Our target was an ANTAR domain-containing protein from Streptomyces, or possibly one domain of it, with this sequence: MTDNKDLLDEIAALQREVEQLRHALVSHAVVDQAIGVLRAVHGLDGQESWDVLQRVSQNTNVKLREVAEDVLRWAASGRLPDGIDPALREAVTAVDPTLRRPVLAPGHRGPRGTARPAPSGAEQWADGAATP

We began with a minibinder of 85 residues: QFEVESETDTGFSSSLPVSGREVRVYVEKDDEDKNRFVLAIRVPKKEFSLEEQKEIWEFFDEAWDFAEELFGDVVISPVFEEEED

Predicted structure:
Amino acid sequence: MTDNKDLLDEIAALQREVEQLRHALVSHAVVDQAIGVLRAVHGLDGQESWDVLQRVSQNTNVKLREVAEDVLRWAASGRLPDGIDPALREAVTAVDPTLRRPVLAPGHRGPRGTARPAPSGAEQWADGAATP
Amino acid sequence: QFEVESETDTGFSSSLPVSGREVRVYVEKDDEDKNRFVLAIRVPKKEFSLEEQKEIWEFFDEAWDFAEELFGDVVISPVFEEEED
Repeated sequence: MTDNKDLLDEIAALQREVEQLRHALVSHAVVDQAIGVLRAVHGLDGQESWDVLQRVSQNTNVKLREVAEDVLRWAASGRLPDGIDPALREAVTAVDPTLRRPVLAPGHRGPRGTARPAPSGAEQWADGAATP
Repeated sequence: QFEVESETDTGFSSSLPVSGREVRVYVEKDDEDKNRFVLAIRVPKKEFSLEEQKEIWEFFDEAWDFAEELFGDVVISPVFEEEED
């Protein structure tokens, strides 16, 4: 076996992997957190939340990282810059016009934020259908 | 690190690796509004995974900083174009 050469090749591969992971962690942290906020607030999935951030960045001419930071600040304090707020609302609608509009702004979280049972409404509109 | 491959009076271009693919980032003068520059990305027409899209925009933000230093405010317009073989 050529153990010494194989080990050097493995070390080099691991070093590249470590560098890629470090780059990804630094670059993704703010954006991934903002995606999480949009998922929680608007009920979007990850791709939809990303599409919202991209649209806001493009439509406001604000760097994507800055849009993500604004979303995080909004989650913490309830305030969005005046240009970002309308762009965010438009982007959510553009991603899926049937999506729920923001029911809760981050500064308006409600008593527990999320604990309501979903759809007794589904039972209501299934009133002519099989409601248990 | 972002590096400029070419620079002209109307813009610059650079190429950056993205998940094993080369992508090119361009700043070009806007044909329709001659007082603005367009920051664009030219990549093969393919669907990109969410992670690839994030990686592309990280490089785009770096190119944006560089373009602002050279050209002032730029209009971002991500364009995904088919490259020639």

The site was largely helical. At one end lay the target's S27, H28, V31 and D32, in the middle its Q47, W50 and Q54, and at the other end a loop, N61 to K63, leading into L64 and R65. The binder laid its helix across this surface, with its own L50, Q53, K54 and W57 gathered around the target's W50. Farther along, the binder's D61, W64, D65 and E68 met the loop region, while its V74 and I76 made backbone hydrogen bonds to the target's N61.

Each step changed the best design so far, which I will call the template. However reasonable they may look, all the structures and binding effects here were computed, and none was measured.

## Step 1: Q53I

We started with Q53I in the binder's helix, and computed binding went down. The glutamine had hydrogen bonded to the target's Q47 and W50 while resting against that tryptophan. Isoleucine offers a greasy surface, but its side chain cannot form hydrogen bonds, so their loss was a likely cause. That remained an inference, since the variant could not be placed reliably on the target. We kept the starting design.

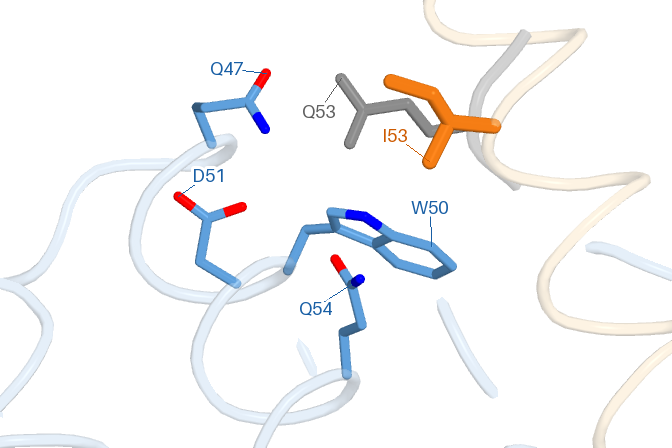
Q53I near the target's Q47, W50 and Q54, with the old side chain in gray, the new one in orange and target residues in blue. Dashes in these pictures mark polar contacts in a single prediction; some don't hold up in repeat predictions, and the text doesn't count them.

## Step 2: K54R/D65V

Next came K54R/D65V, both in the helix, and the pair was predicted to bind more weakly. The binder's K54 had lain against the target's H28 and W50 and formed a salt bridge with its D32, while the binder's D65 had paired with the target's K63. Arginine kept the positive charge in a bulkier form, whereas valine removed an acid altogether. Either could have been responsible, and no dependable model of the complex emerged.

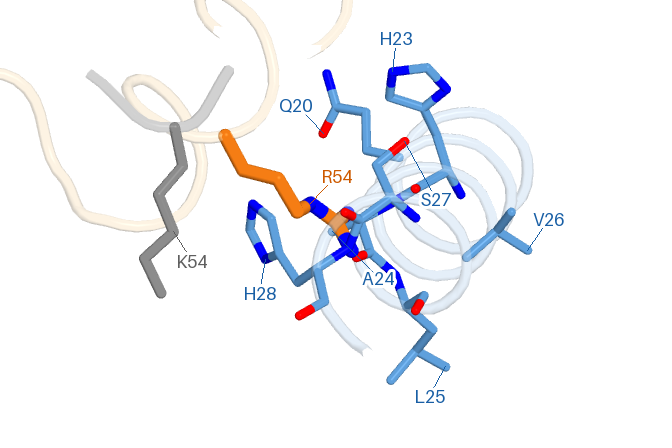
K54R with the target's Q20 and the stretch from H23 to H28.

## Step 3: W57R

With W57R, the design came out behind in the prediction. This tryptophan sat midway along the binder's helix, touching the target's W50, Q54 and L64. How the variant would sit was uncertain, but the chemistry suggested a reason: a flexible, charged arginine is a poor substitute for a broad ring between an aromatic residue and a leucine. The template stayed as it was.

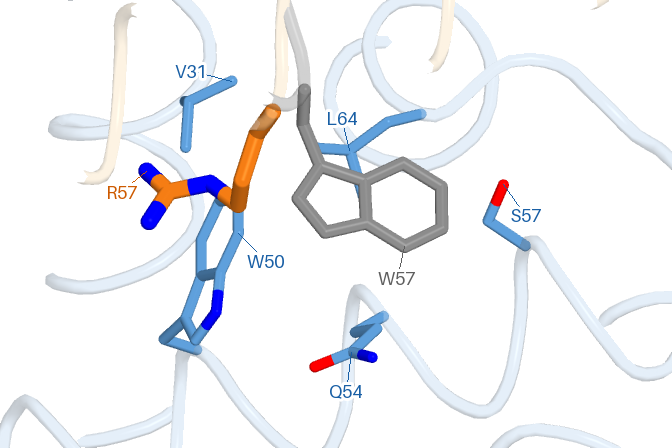
W57R among the target's V31, W50, Q54 and L64.

## Step 4: Q53Y/I76L

Q53Y/I76L combined a helix change with a strand change, and together they were expected to hurt. Tyrosine can hydrogen bond, but its large ring may have been unable to reproduce the glutamine's links to the target's Q47 and W50. The binder's I76 had bonded to the target's N61 through the backbone, which leucine could in principle do too. Without a trustworthy bound structure, the two effects could not be untangled, and both changes were dropped.

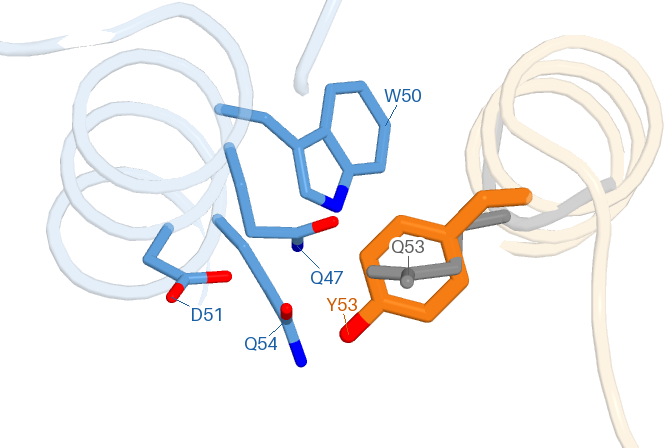
Q53Y beside the target's Q47, W50 and Q54.

## Step 5: K54H/E68D

The helix changes K54H/E68D were predicted to be deleterious. Each altered a salt bridge, from the binder's K54 to the target's D32 and from the binder's E68 to the target's K63. Histidine is shorter than lysine and mostly uncharged at neutral pH, and aspartate has less reach than glutamate. Both pairings might therefore have suffered, although the variant's placement was too uncertain to show it.

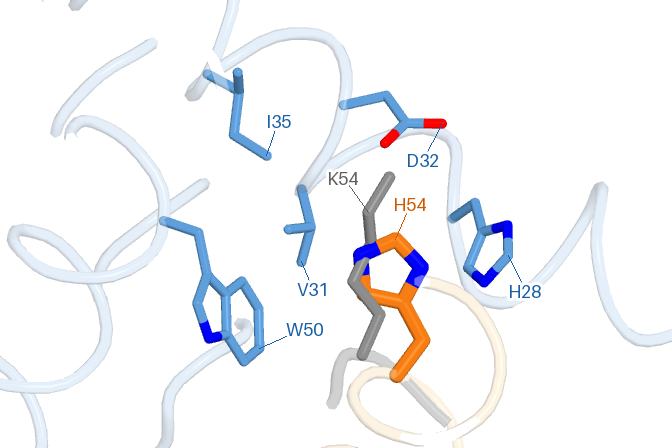
K54H with the target's H28, V31, D32 and W50.

## Step 6: Q53M

We returned to the binder's position 53 with Q53M, and computed binding fell. Methionine is unbranched and near glutamine in size, but it lacks the amide that had bonded to the target's Q47 and W50. No clear bound arrangement was found. Taken with the isoleucine result, this suggested that filling the space was not enough and that the polar tip mattered.

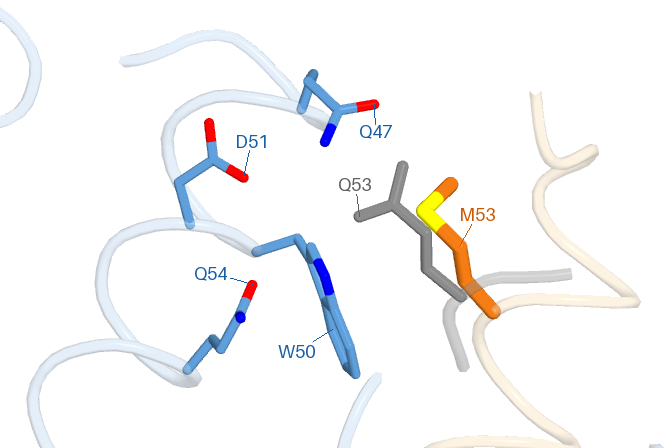
Q53M next to the target's Q47, W50 and Q54.

## Step 7: K54E

K54E, a charge reversal, was predicted to bind more weakly. Where the binder's lysine had attracted the target's D32, glutamate would bring one acid toward another. Repulsion, along with a poorer fit against the target's H28 and W50, was a plausible explanation, though the new contacts could not be modelled with confidence. The starting design remained our template.

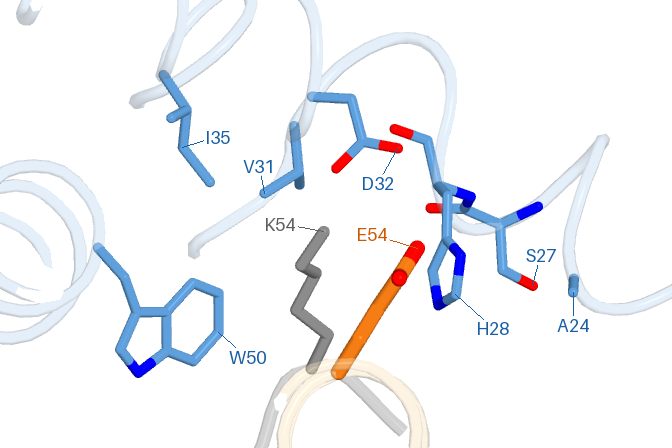
K54E with the target's H28, V31, D32, I35 and W50.

## Step 8: E51D/K54S

E51D/K54S shortened two side chains in the helix and came out behind in the prediction. The binder's E51 had only grazed the target's H28, so there seemed little to lose there. Serine at position 54, however, was probably too small to cover the target's H28 and W50, and it had no charge to offer the target's D32. That made it the likelier culprit, but the changes came together and yielded no reliable complex.

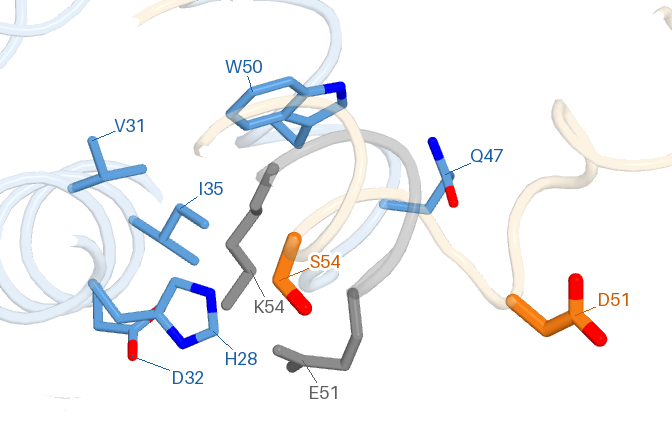
E51D/K54S near the target's H28, D32, Q47 and W50.

## Step 9: V38R/E51D

With V38R/E51D, computed binding went up sharply. Position 38 lay in a binder strand and had no lasting contact with the target as either valine or arginine. In the helix, shortening E51 to aspartate removed its faint touch on the target's H28. The binder also shifted, so that its P78 settled against the target's N61, while its I76 lost the backbone hydrogen bond to that residue.

These contacts did not explain so large a gain, and neither change could be credited alone. Both were carried forward in the new template.

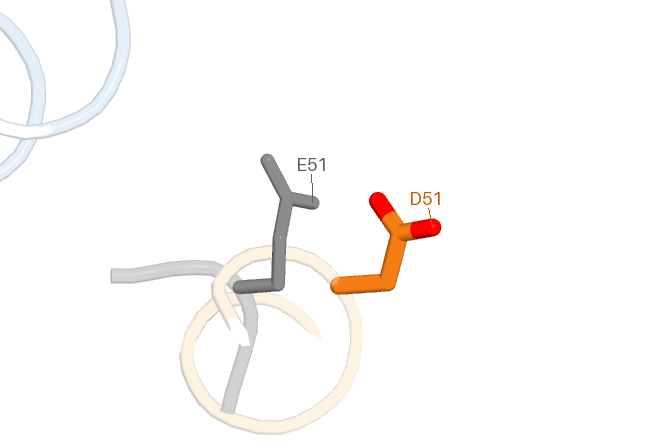
E51D on the binder, with no target residue near enough to be drawn.

## Step 10: V25A/W64Y

On that template, V25A/W64Y was predicted to be strongly deleterious. The binder's W64 had lain along the target's loop, against N61, V62 and K63, and tyrosine's smaller ring may have covered it less well. The binder's V25, in a strand, had no regular contact with the target, but trimming it might have loosened the fold. The variant found no convincing position on the target and was set aside.

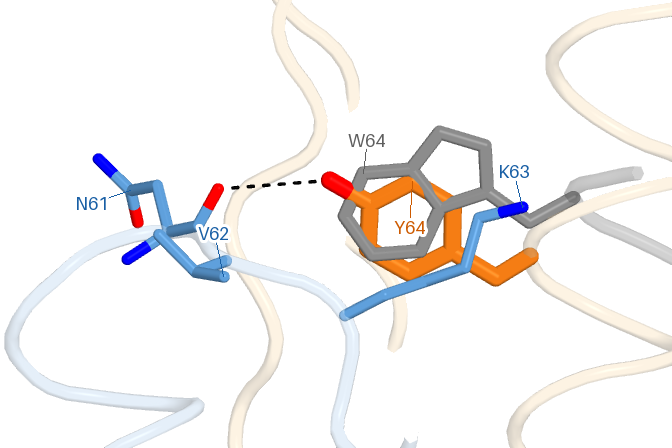
W64Y by the target's N61, V62 and K63.

## Step 11: K54I/E58L

K54I/E58L replaced two charged residues a helical turn apart, and the design was predicted to bind more tightly. In the template, the binder's K54 had paired with the target's D32 and leaned on its W50, while the binder's E58 had hydrogen bonded to the target's H28. After the changes the binder moved. Its I54 nestled against the target's H28, V31 and W50, and its L58 against the target's S27, H28 and V31.

Why could lysine go this time? The earlier replacements had all been polar or charged, whereas this pair offered a continuous nonpolar surface to a valine and two rings. That packing plausibly outweighed the lost polar bonds, although neither change was tested alone and the template had changed since those attempts. Both joined the template.

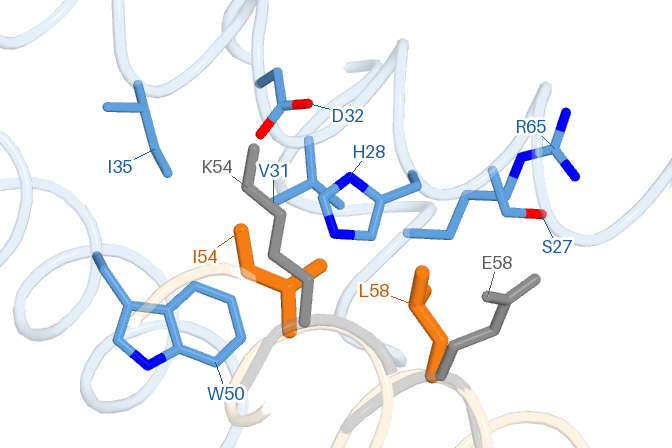
K54I/E58L with the target's S27, H28, V31, D32 and W50.

## Step 12: W64E/V79M

After W64E/V79M, computed binding dropped steeply. Glutamate might have seemed a partner for the target's K63, but it took away the broad ring that had covered the target's N61, V62 and K63. The binder's V79, in a strand, had made no consistent contact. No credible complex emerged, and as in step 10 a second change clouded the picture, but both results pointed toward a need for tryptophan at the binder's position 64.

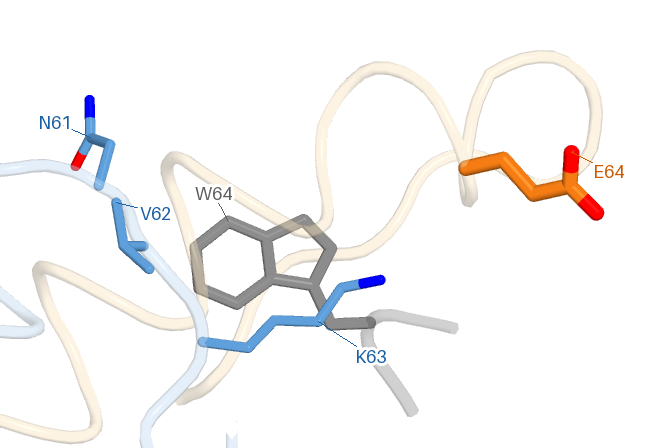
W64E alongside the target's N61, V62 and K63.

## Step 13: W57L/V79D

W57L/V79D came out far behind in the prediction. The binder's L57 still reached the target's W50 and L64 but no longer its Q54, and the new D79 merely brushed the target's Q58. The binder shifted as well, costing its Q53 the hydrogen bond to the target's W50, and its I54 the packing on that same ring. One reading was that the bulky W57 had held its neighbours in register, though V79D could have contributed. Neither change was kept.

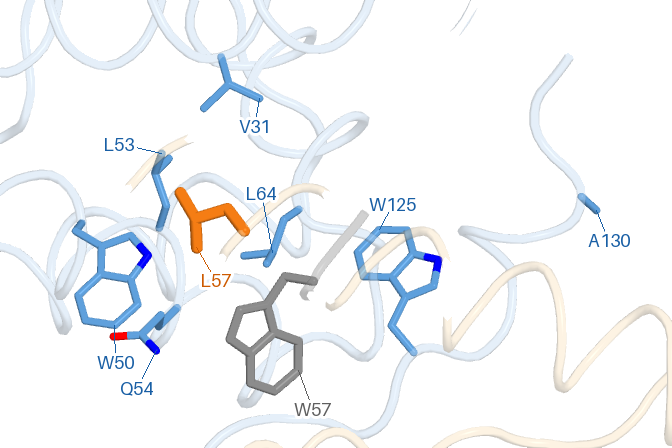
W57L amid the target's V31, W50, L53, Q54 and L64.

## Step 14: S77D

The single change S77D, in a binder strand, was predicted to be beneficial. Neither serine nor aspartate stayed in touch with the target, so the contacts offered no explanation. A longer-range electrostatic effect or an influence on the strand itself was conceivable, but only as a guess. D77 became part of the template.

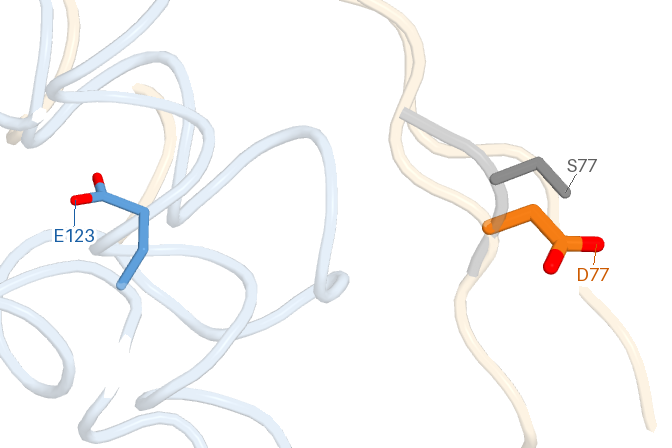
S77D shown with the target's E123.

## Step 15: L50F/Q53I

Back in the helix, L50F/Q53I was expected to hurt a great deal. Both original binder residues had rested on the target's W50, and Q53 had also hydrogen bonded to it and to the target's Q47. Isoleucine again removed the amide, as in step 1, and phenylalanine may have added crowding. Its share was unknown, since it was never tried alone and the variant could not be positioned with any certainty.

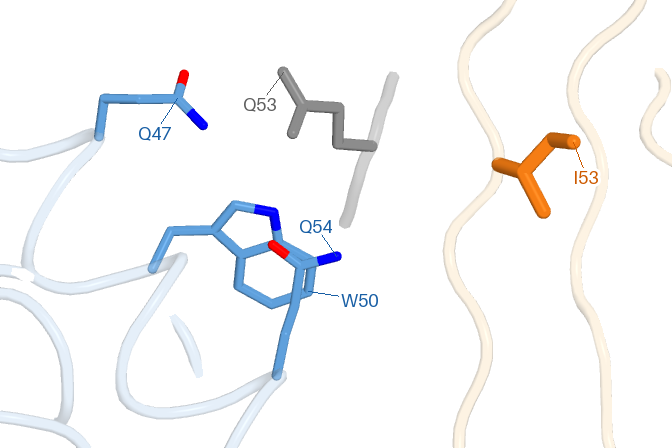
Q53I with the target's Q47, W50 and Q54.

## Step 16: L58P/W64V

The variant L58P/W64V was predicted to bind far more weakly. The binder's L58 had sat against the target's S27 and H28, and its W64 against the target's loop. Proline lacks a backbone amide hydrogen and tends to kink a helix, while valine offers only a fraction of tryptophan's surface. Either could have disrupted the interface, for which no firm model was obtained, and we kept the template.

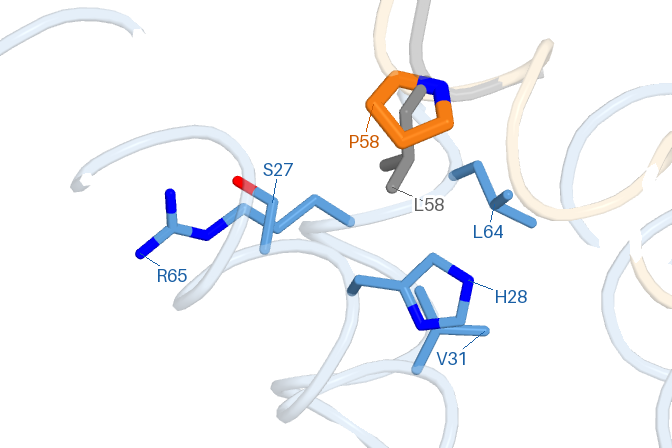
L58P near the target's S27, H28, V31, L64 and R65.

## The design and its lessons

The best design overall came from step 14 and carried V38R/E51D/K54I/E58L/S77D: QFEVESETDTGFSSSLPVSGREVRVYVEKDDEDKNRFRLAIRVPKKEFSLDEQIEIWLFFDEAWDFAEELFGDVVIDPVFEEEED

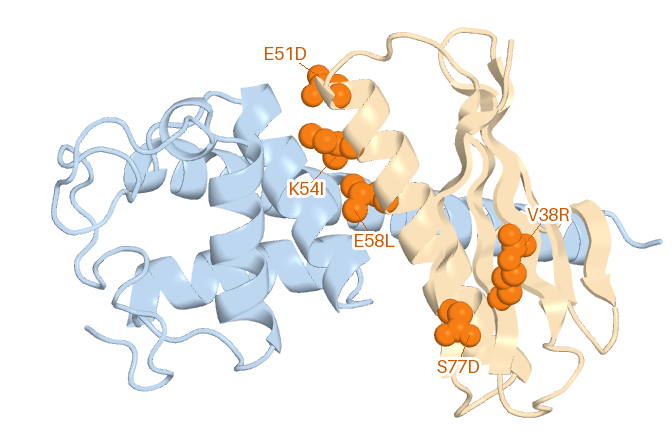
The whole final complex, with the target in pale blue, the binder in pale orange and side chains that differ from the start as orange spheres.

This design came out far ahead of the start in the prediction, with a confidently modelled interface. In it, the binder's Q1 also made a backbone hydrogen bond to the target's Q20, and its D51 touched the target's H28, close to the like charge of the target's D32. The gains from V38R/E51D and S77D remained unexplained, so I would draw no rule from them.

So what did this target want? Around the target's W50, the predictions favored a binder helix with leucine at 50, a hydrogen-bonding glutamine at 53 and a broad tryptophan at 57. Toward the target's H28 and V31, they favored a nonpolar pair, isoleucine at 54 and leucine at 58. At the target's loop, the favored binder presented W64 and P78 for packing, D61 for hydrogen bonds to the backbone of the target's L64 and R65, and D65 and E68 for salt bridges with the target's K63, though none of these was tested alone.

The predictions went against designs that gave up the binder's amide at 53, replaced either of its interface tryptophans, swapped its K54 for another polar residue or put proline in its helix. They favored keeping the large rings and well-placed polar groups, with nonpolar packing added beside them.